# Refining a nanobody against an Alkalimonas gamma-glutamyl cyclotransferase

The starting design is a 117-residue nanobody directed at an AIG2-like gamma-glutamyl cyclotransferase from Alkalimonas.

Target: MVSLTLWLLWLWWPAPFFFTPDESVEYQQPSYQLFAYGTLRNRFVRKLVTGGDVKVTVDELAGFEREGLNIVANEAAVTVGVRMQVSKRQMQRLDRYERLGLRYCRFQVFLTSGEQAWVYQRLNGEGCEQQQQ

Starting design: QVQLAESGGGLVQPGGSLRLSCSASGGFSSNYAVGWYRQAPGKQRELVASITGFGGRRTNYADSVKGRFTISRDNVEKRVYLEMNNLKPEDTAVYYCNALNRYNSYWGQGTQVTVSS

Computed backbone of the complex, before any changes:
Amino acid sequence: MVSLTLWLLWLWWPAPFFFTPDESVEYQQPSYQLFAYGTLRNRFVRKLVTGGDVKVTVDELAGFEREGLNIVANEAAVTVGVRMQVSKRQMQRLDRYERLGLRYCRFQVFLTSGEQAWVYQRLNGEGCEQQQQ
Amino acid sequence: QVQLAESGGGLVQPGGSLRLSCSASGGFSSNYAVGWYRQAPGKQRELVASITGFGGRRTNYADSVKGRFTISRDNVEKRVYLEMNNLKPEDTAVYYCNALNRYNSYWGQGTQVTVSS
């Protein structure tokens, strides 16, 4: 568990507050569905990052194993998490929180419920356009 | 904008087989996750099968089709298939291909599958 103090220092570090995702990231839809398996499962973290009280539903992602704040491919594994609907603005805030393109990449998945969602995965050093999930 | 096309639907007797195909304009890249959905009249659209585009050939199936349907991807022809065996009247529906990449979700127009004696 990341301590609240370390998490708060991470939030106040100048790089996170001034991070802007690459200009090629487009936000054309009015809302997005996200699957969260890490810190965003916590209601206080979710409210702080998104700026709202976003409701969640428990769901599962097959074929991935959770390793700390990351997921790695494992065809025998299932990762439990929550899915949530977020607005365009909330998605932009989430991309900043996750430092999309610097620390995390995201891609769309099929959840076991049949829902489609975005999920964040740690950048593995290849860049997000080339990263294999 | 990517356009998807489904093919291989039609009329078949119970116990028969069909193979659905999905193609994308410009071909599927390895970063697409692909799912097959179906929608029968008066029912909600449901996910039938899915295959991931990266990290291997992870497949998943709805309980109602496990053991009868197989999803696969052909990297040479750059197509995704749904092999449907031992078809039943309850499999009658419009089948839709859905492809997900890093940024977008794309749907085909659908192909009708009818299982009737």

All structures are models, and all binding effects are computed from them rather than measured. Numbering runs sequentially along each chain, not by an antibody scheme.

The binder's A33, Y37, L47, S50, N98 and L100 surround F110 on a target strand, while its Y37, N98 and S105 hydrogen-bond to the target's Q116. CDR2 meets the target's G63, E75 and Q132, and CDR3 reaches its Q108 and E129. Each mutant is compared with the parent, the best design so far.

## Mutant 1

Changing F to Y at position 54 and L to I at position 100 is likely to be highly detrimental to binding. In the parent, F54 (CDR2) rests against the target's Q132, and L100 (CDR3) covers its Q108, V109, F110 and Q116. The mutant cannot be placed reliably, and either the added hydroxyl or the shifted branch could be responsible.

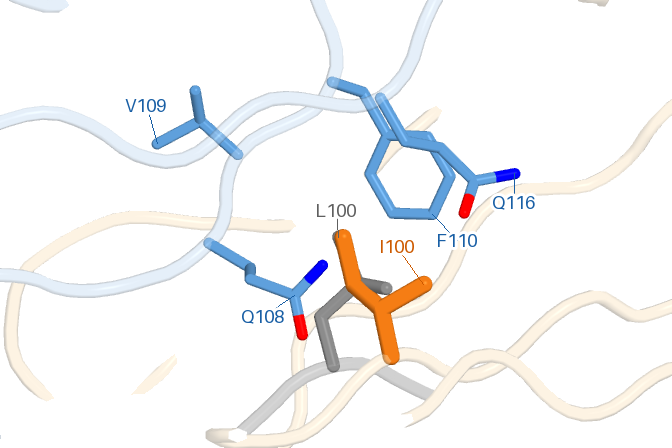
L to I at position 100 beside target Q108, V109, F110 and Q116, with the old side chain gray, the new one orange and target residues blue. Only one of the repeated predictions is pictured each time, with dashes for its possible hydrogen bonds; the discussion ignores those that don't recur across predictions.

## Mutant 2

With Y to W at position 103, predicted affinity holds steady. This CDR3 residue gives up its hydrogen bond to the target's E129, and the indole only grazes S24, V25, Q108 and W118. New CDR2 contacts may compensate. The parent is unchanged.

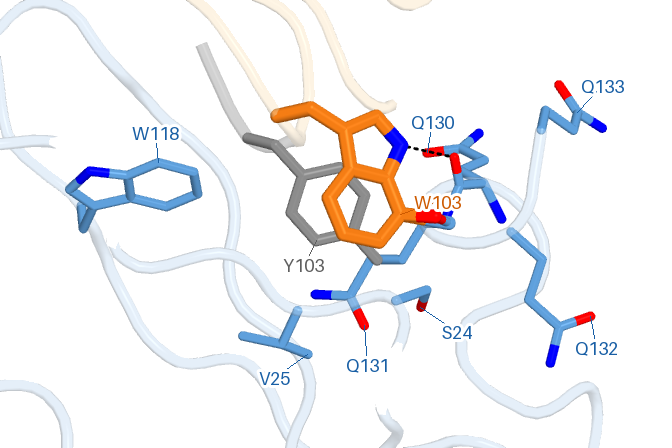
Y to W at position 103, with target S24, V25 and W118.

## Mutant 3

Combining R to I at position 58 with N to D at position 101 is predicted to enhance affinity. Like the arginine, I58 in CDR2 lies against the target's G63 and E75, while position 101 in CDR3 still only brushes its Q108. Both mutations make the binder more negative, but the contacts explain little, and neither can be credited alone. This mutant becomes the parent.

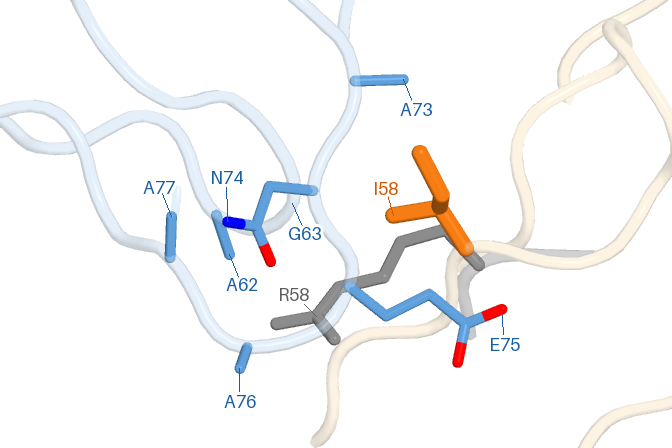
R to I at position 58, with target G63, A73 and E75.

## Mutant 4

Modelled binding after G to S at position 35 is far worse than the parent's. The CDR1 glycine lies just within reach of the target's F110, and with serine no dependable pose emerges. Even a small side chain may crowd that ring.

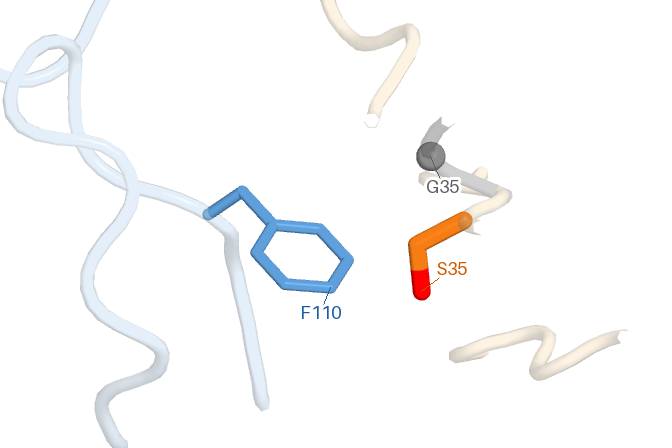
G to S at position 35, with target F110.

## Mutant 5

N to G at position 104 is predicted to stabilize binding. The CDR3 backbone keeps its hydrogen bond to the target's Q108, and the binder's F54 gains contacts with target F64, F107 and Q121. Glycine's flexibility may let the binder settle more closely. The mutation is carried forward.

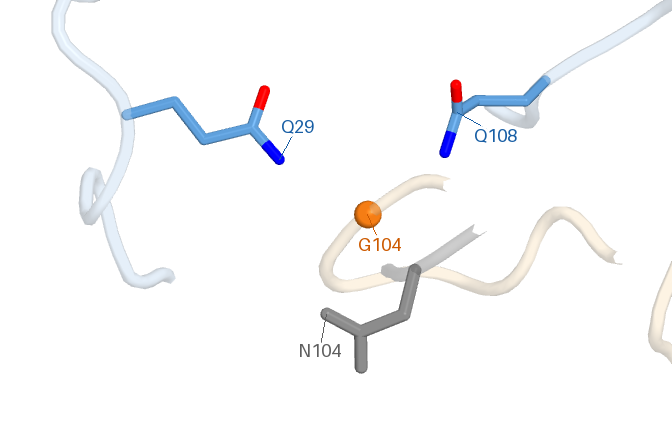
N to G at position 104, with target Q29 and Q108.

## Mutant 6

On the new parent, G to S at position 35 is likely to be severely detrimental. Replacing the glycine beside the target's F110 again leaves no credible pose, which strengthens the inference that space here is tight.

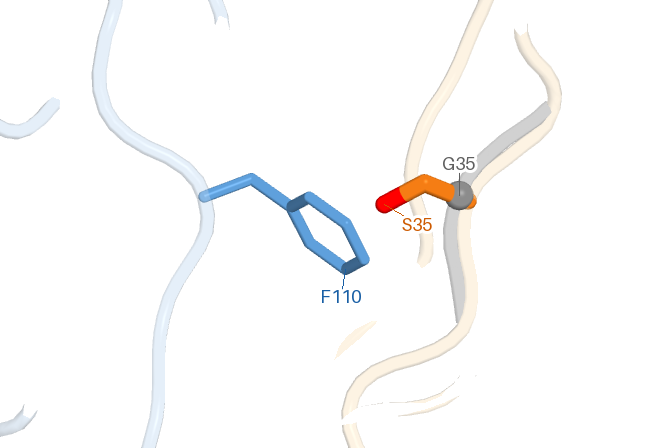
G to S at position 35 near target F110, with the mutant laid onto the parent's pose.

## Mutant 7

For G to R at position 55, computed affinity is essentially unchanged. The CDR2 glycine skims the target's Q133, whereas arginine forms a backbone hydrogen bond with it and a salt bridge with E126. Desolvating and ordering a long, charged side chain may cancel the gain. Glycine stays.

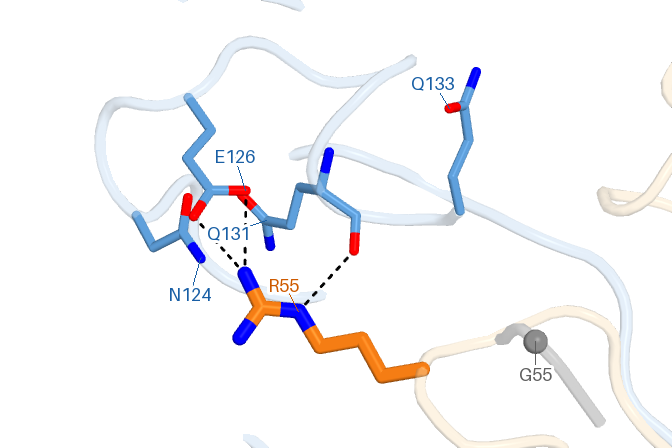
G to R at position 55 near target E126 and Q133, with the parent laid onto the mutant's pose.

## Mutant 8

Together, R to P at position 57 and I to V at position 58 are predicted to be affinity-neutral. Proline loses a marginal contact with the target's E75. The shorter valine keeps target G63 and trades A73 and E75 for F64. Gains and losses elsewhere appear to balance, and neither mutation is kept.

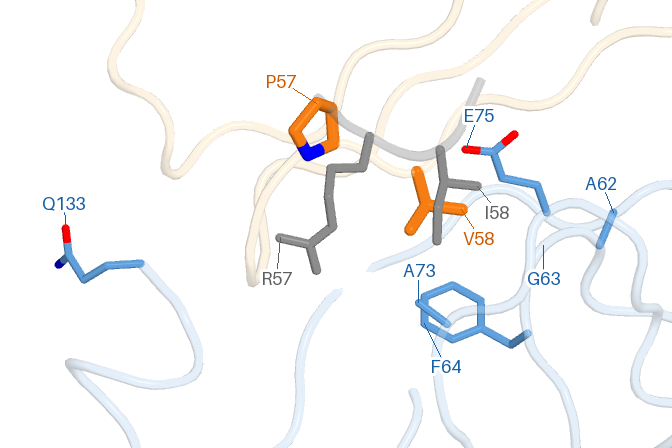
R to P at position 57 and I to V at position 58, with target G63, F64, A73 and E75.

## Mutant 9

Predicted binding after T to H at position 52 is better than the parent's. In CDR2, threonine touches only the target's F64. Histidine also reaches V109 and F110 and hydrogen-bonds to the F110 backbone, so its flat, polar ring seems suited to both the side chains and the edge of this strand. The binder's F54 adds backbone hydrogen bonds to target Q132 and Q133. This mutant is the new parent.

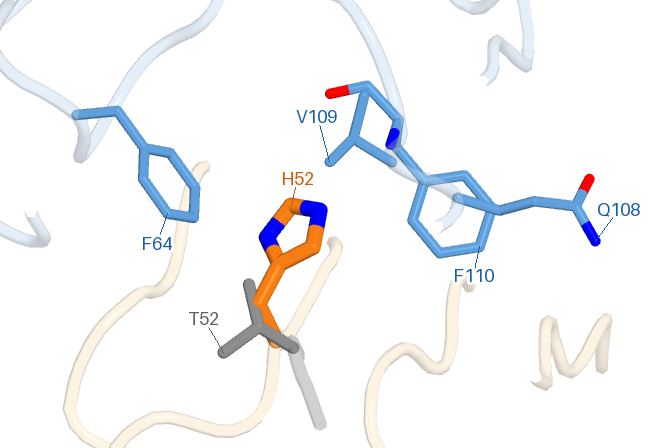
T to H at position 52, with target F64, V109 and F110.

## Mutant 10

Y to E at position 32 is computed to be neutral for binding. Neither side chain at this CDR1 position makes lasting contact with the target, which probably explains the tolerance. The binder's H52 loses touch with target F64 at no evident cost. Tyrosine stays.

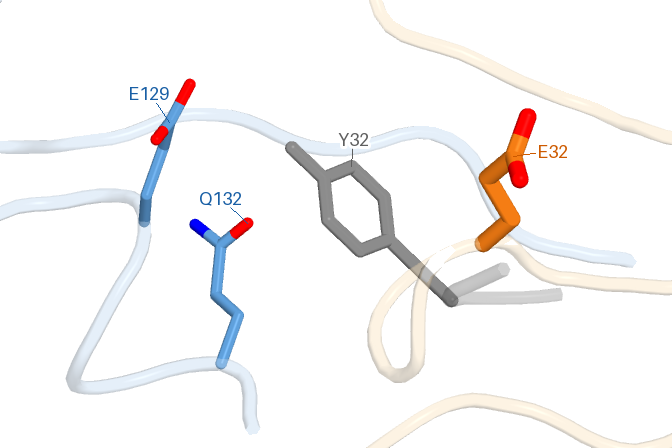
Y to E at position 32, with target E129 and Q132.

## Mutant 11

Pairing G to D at position 53 with D to N at position 101 is likely to be detrimental to binding. Position 53's faint contact moves from the target's Q132 to Q133, and position 101 keeps a backbone hydrogen bond to Q108. The binder's H52 and F54 both lose contacts. Aspartate may disturb CDR2, or the lost charge at 101 may matter, but this mutant cannot separate the two.

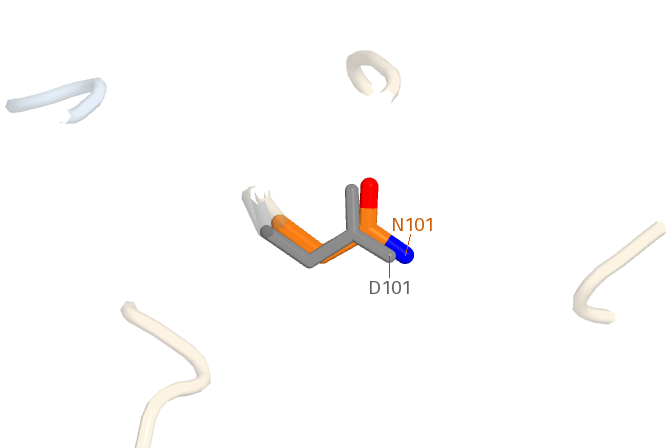
D to N at position 101, with no target residue close enough to draw.

## Mutant 12

With I to Y at position 58, predicted affinity declines. Isoleucine contacts the target's G63, F64, A73 and E75, but tyrosine keeps only the last two. The binder's F54 and G55 also lose backbone hydrogen bonds to target Q133, suggesting that the bulky ring displaces CDR2.

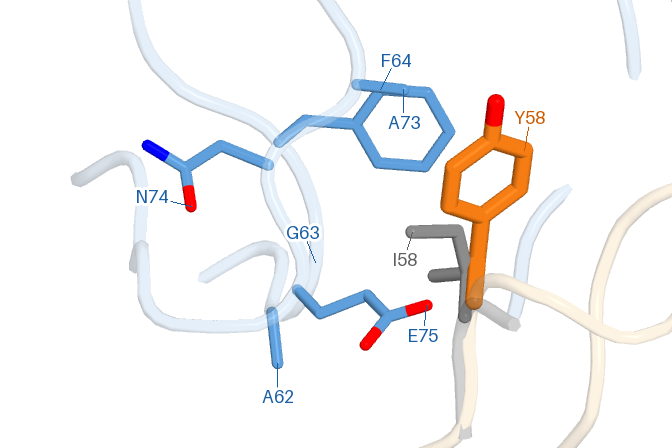
I to Y at position 58, with target G63, F64, A73 and E75.

## Mutant 13

N to Q at position 98 is expected to reduce affinity. The longer CDR3 amide still hydrogen-bonds to the target's Q116 but no longer lies against F110, and the binder's S105 loses its own bond to Q116. The extra methylene appears to spoil the local fit.

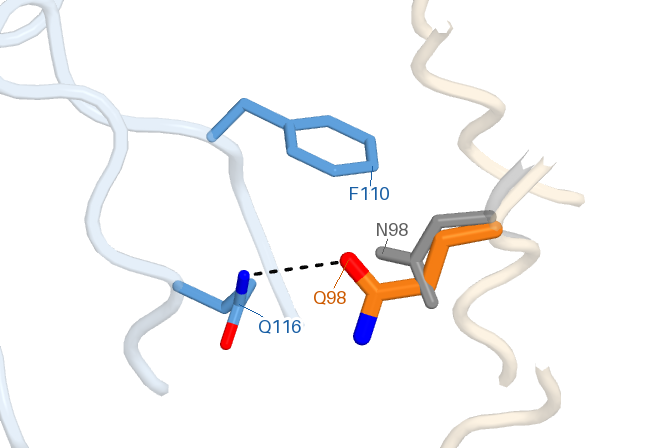
N to Q at position 98, with target F110 and Q116.

## Mutant 14

Modelled binding after Y to F at position 32 is on par with the parent's. Neither ring engages the target steadily, so the hydroxyl seems dispensable. The parent stands.

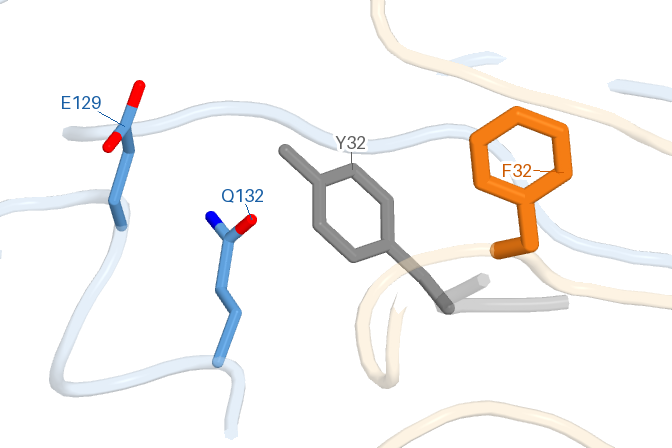
Y to F at position 32, with target E129 and Q132.

## Mutant 15

The prediction for N to T at position 98 is neutral. Threonine gives up the hydrogen bond to the target's Q116 but stays against F110, suggesting that the packing matters more. Asparagine is retained.

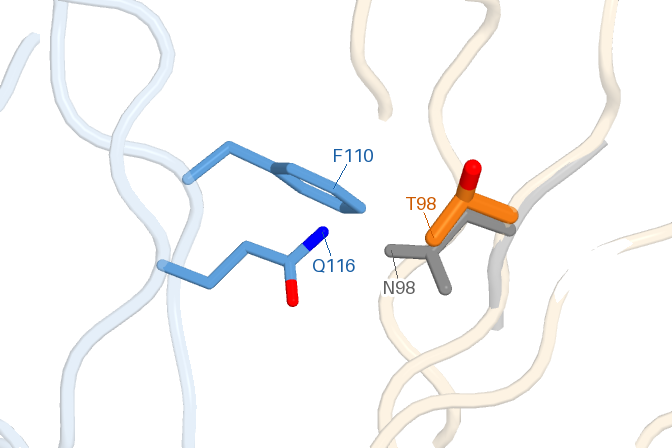
N to T at position 98, with target F110 and Q116.

## Mutant 16

D to R at position 101 is likely to be strongly detrimental to binding. The backbone hydrogen bond to the target's Q108 survives, yet the binder's F54 loses target F64, A73 and F107. Charge reversal or added bulk may shift the pose, although local contacts do not show how.

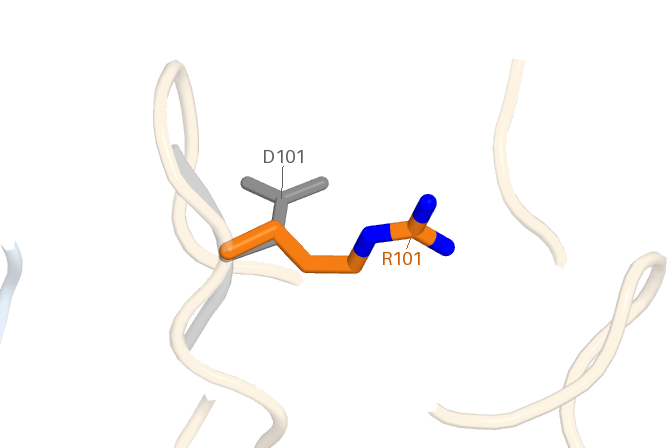
D to R at position 101, with no target residue near enough to draw.

## Mutant 17

For N to L at position 98, computed affinity holds steady. Leucine packs against the target's F110 and Q116, although both position 98 and the binder's S105 lose their hydrogen bonds to Q116. Contact with F110 again appears to be the priority. The mutation is not adopted.

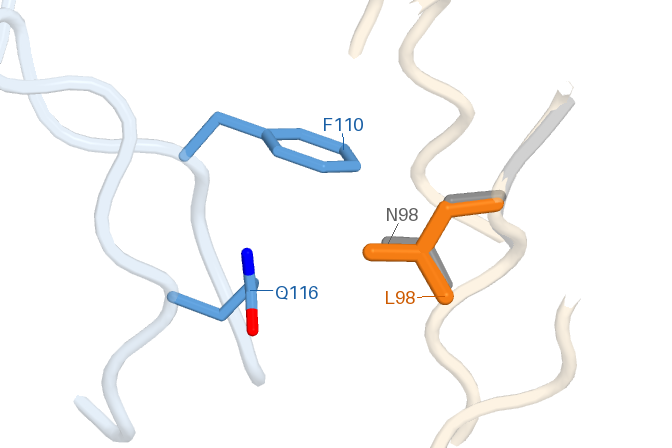
N to L at position 98, with target F110 and Q116.

## Mutant 18

S to Y at position 105 is predicted to be affinity-neutral. The CDR3 serine's hydrogen bond to the target's Q116 gives way to glancing contacts with Q108 and Q116, so that bond probably contributes little. Serine stays.

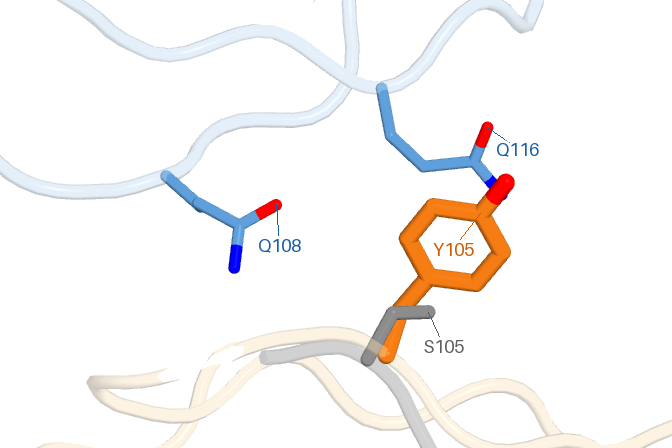
S to Y at position 105, with target Q108 and Q116.

## What the target wants

The best design is mutant 9, which carries T to H at position 52, R to I at position 58, N to D at position 101 and N to G at position 104. Its interface is confidently modelled, and its predicted binding is far better than the starting design's.

Final design: QVQLAESGGGLVQPGGSLRLSCSASGGFSSNYAVGWYRQAPGKQRELVASIHGFGGRITNYADSVKGRFTISRDNVEKRVYLEMNNLKPEDTAVYYCNALDRYGSYWGQGTQVTVSS

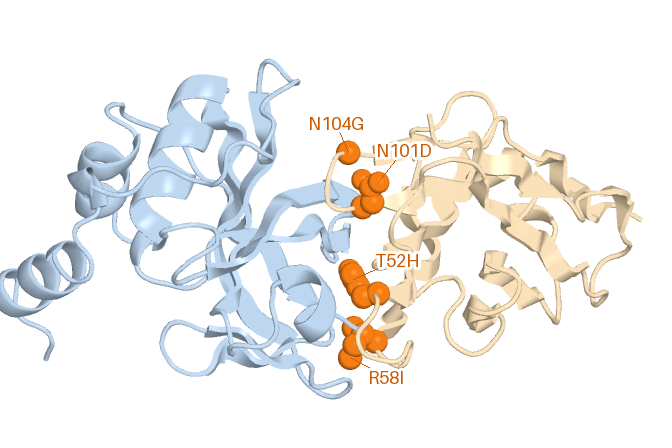
The final complex, with the target pale blue, the binder pale orange and side chains that differ from the start as orange spheres.

The predictions favor close enclosure of the target's F110 by the binder's A33, Y37, L47, S50, H52 and L100, although the first four were never varied. Position 35 appears to need glycine, and position 98 a side chain that keeps touching F110, such as N, T or L.

In CDR2, they favor histidine at 52 for packing and hydrogen bonding, F54 against the target's F64, A73 and F107, and a compact aliphatic residue at 58. In CDR3, they favor glycine at 104 and retaining aspartate at 101, both bonding to the target's Q108 through the backbone. Positions 32, 55, 103 and 105 tolerate the replacements tried, without predicted gain.

The models argue against serine at 35, tyrosine at 58, glutamine at 98 and arginine at 101, and against pairing Y54 with I100 or D53 with N101.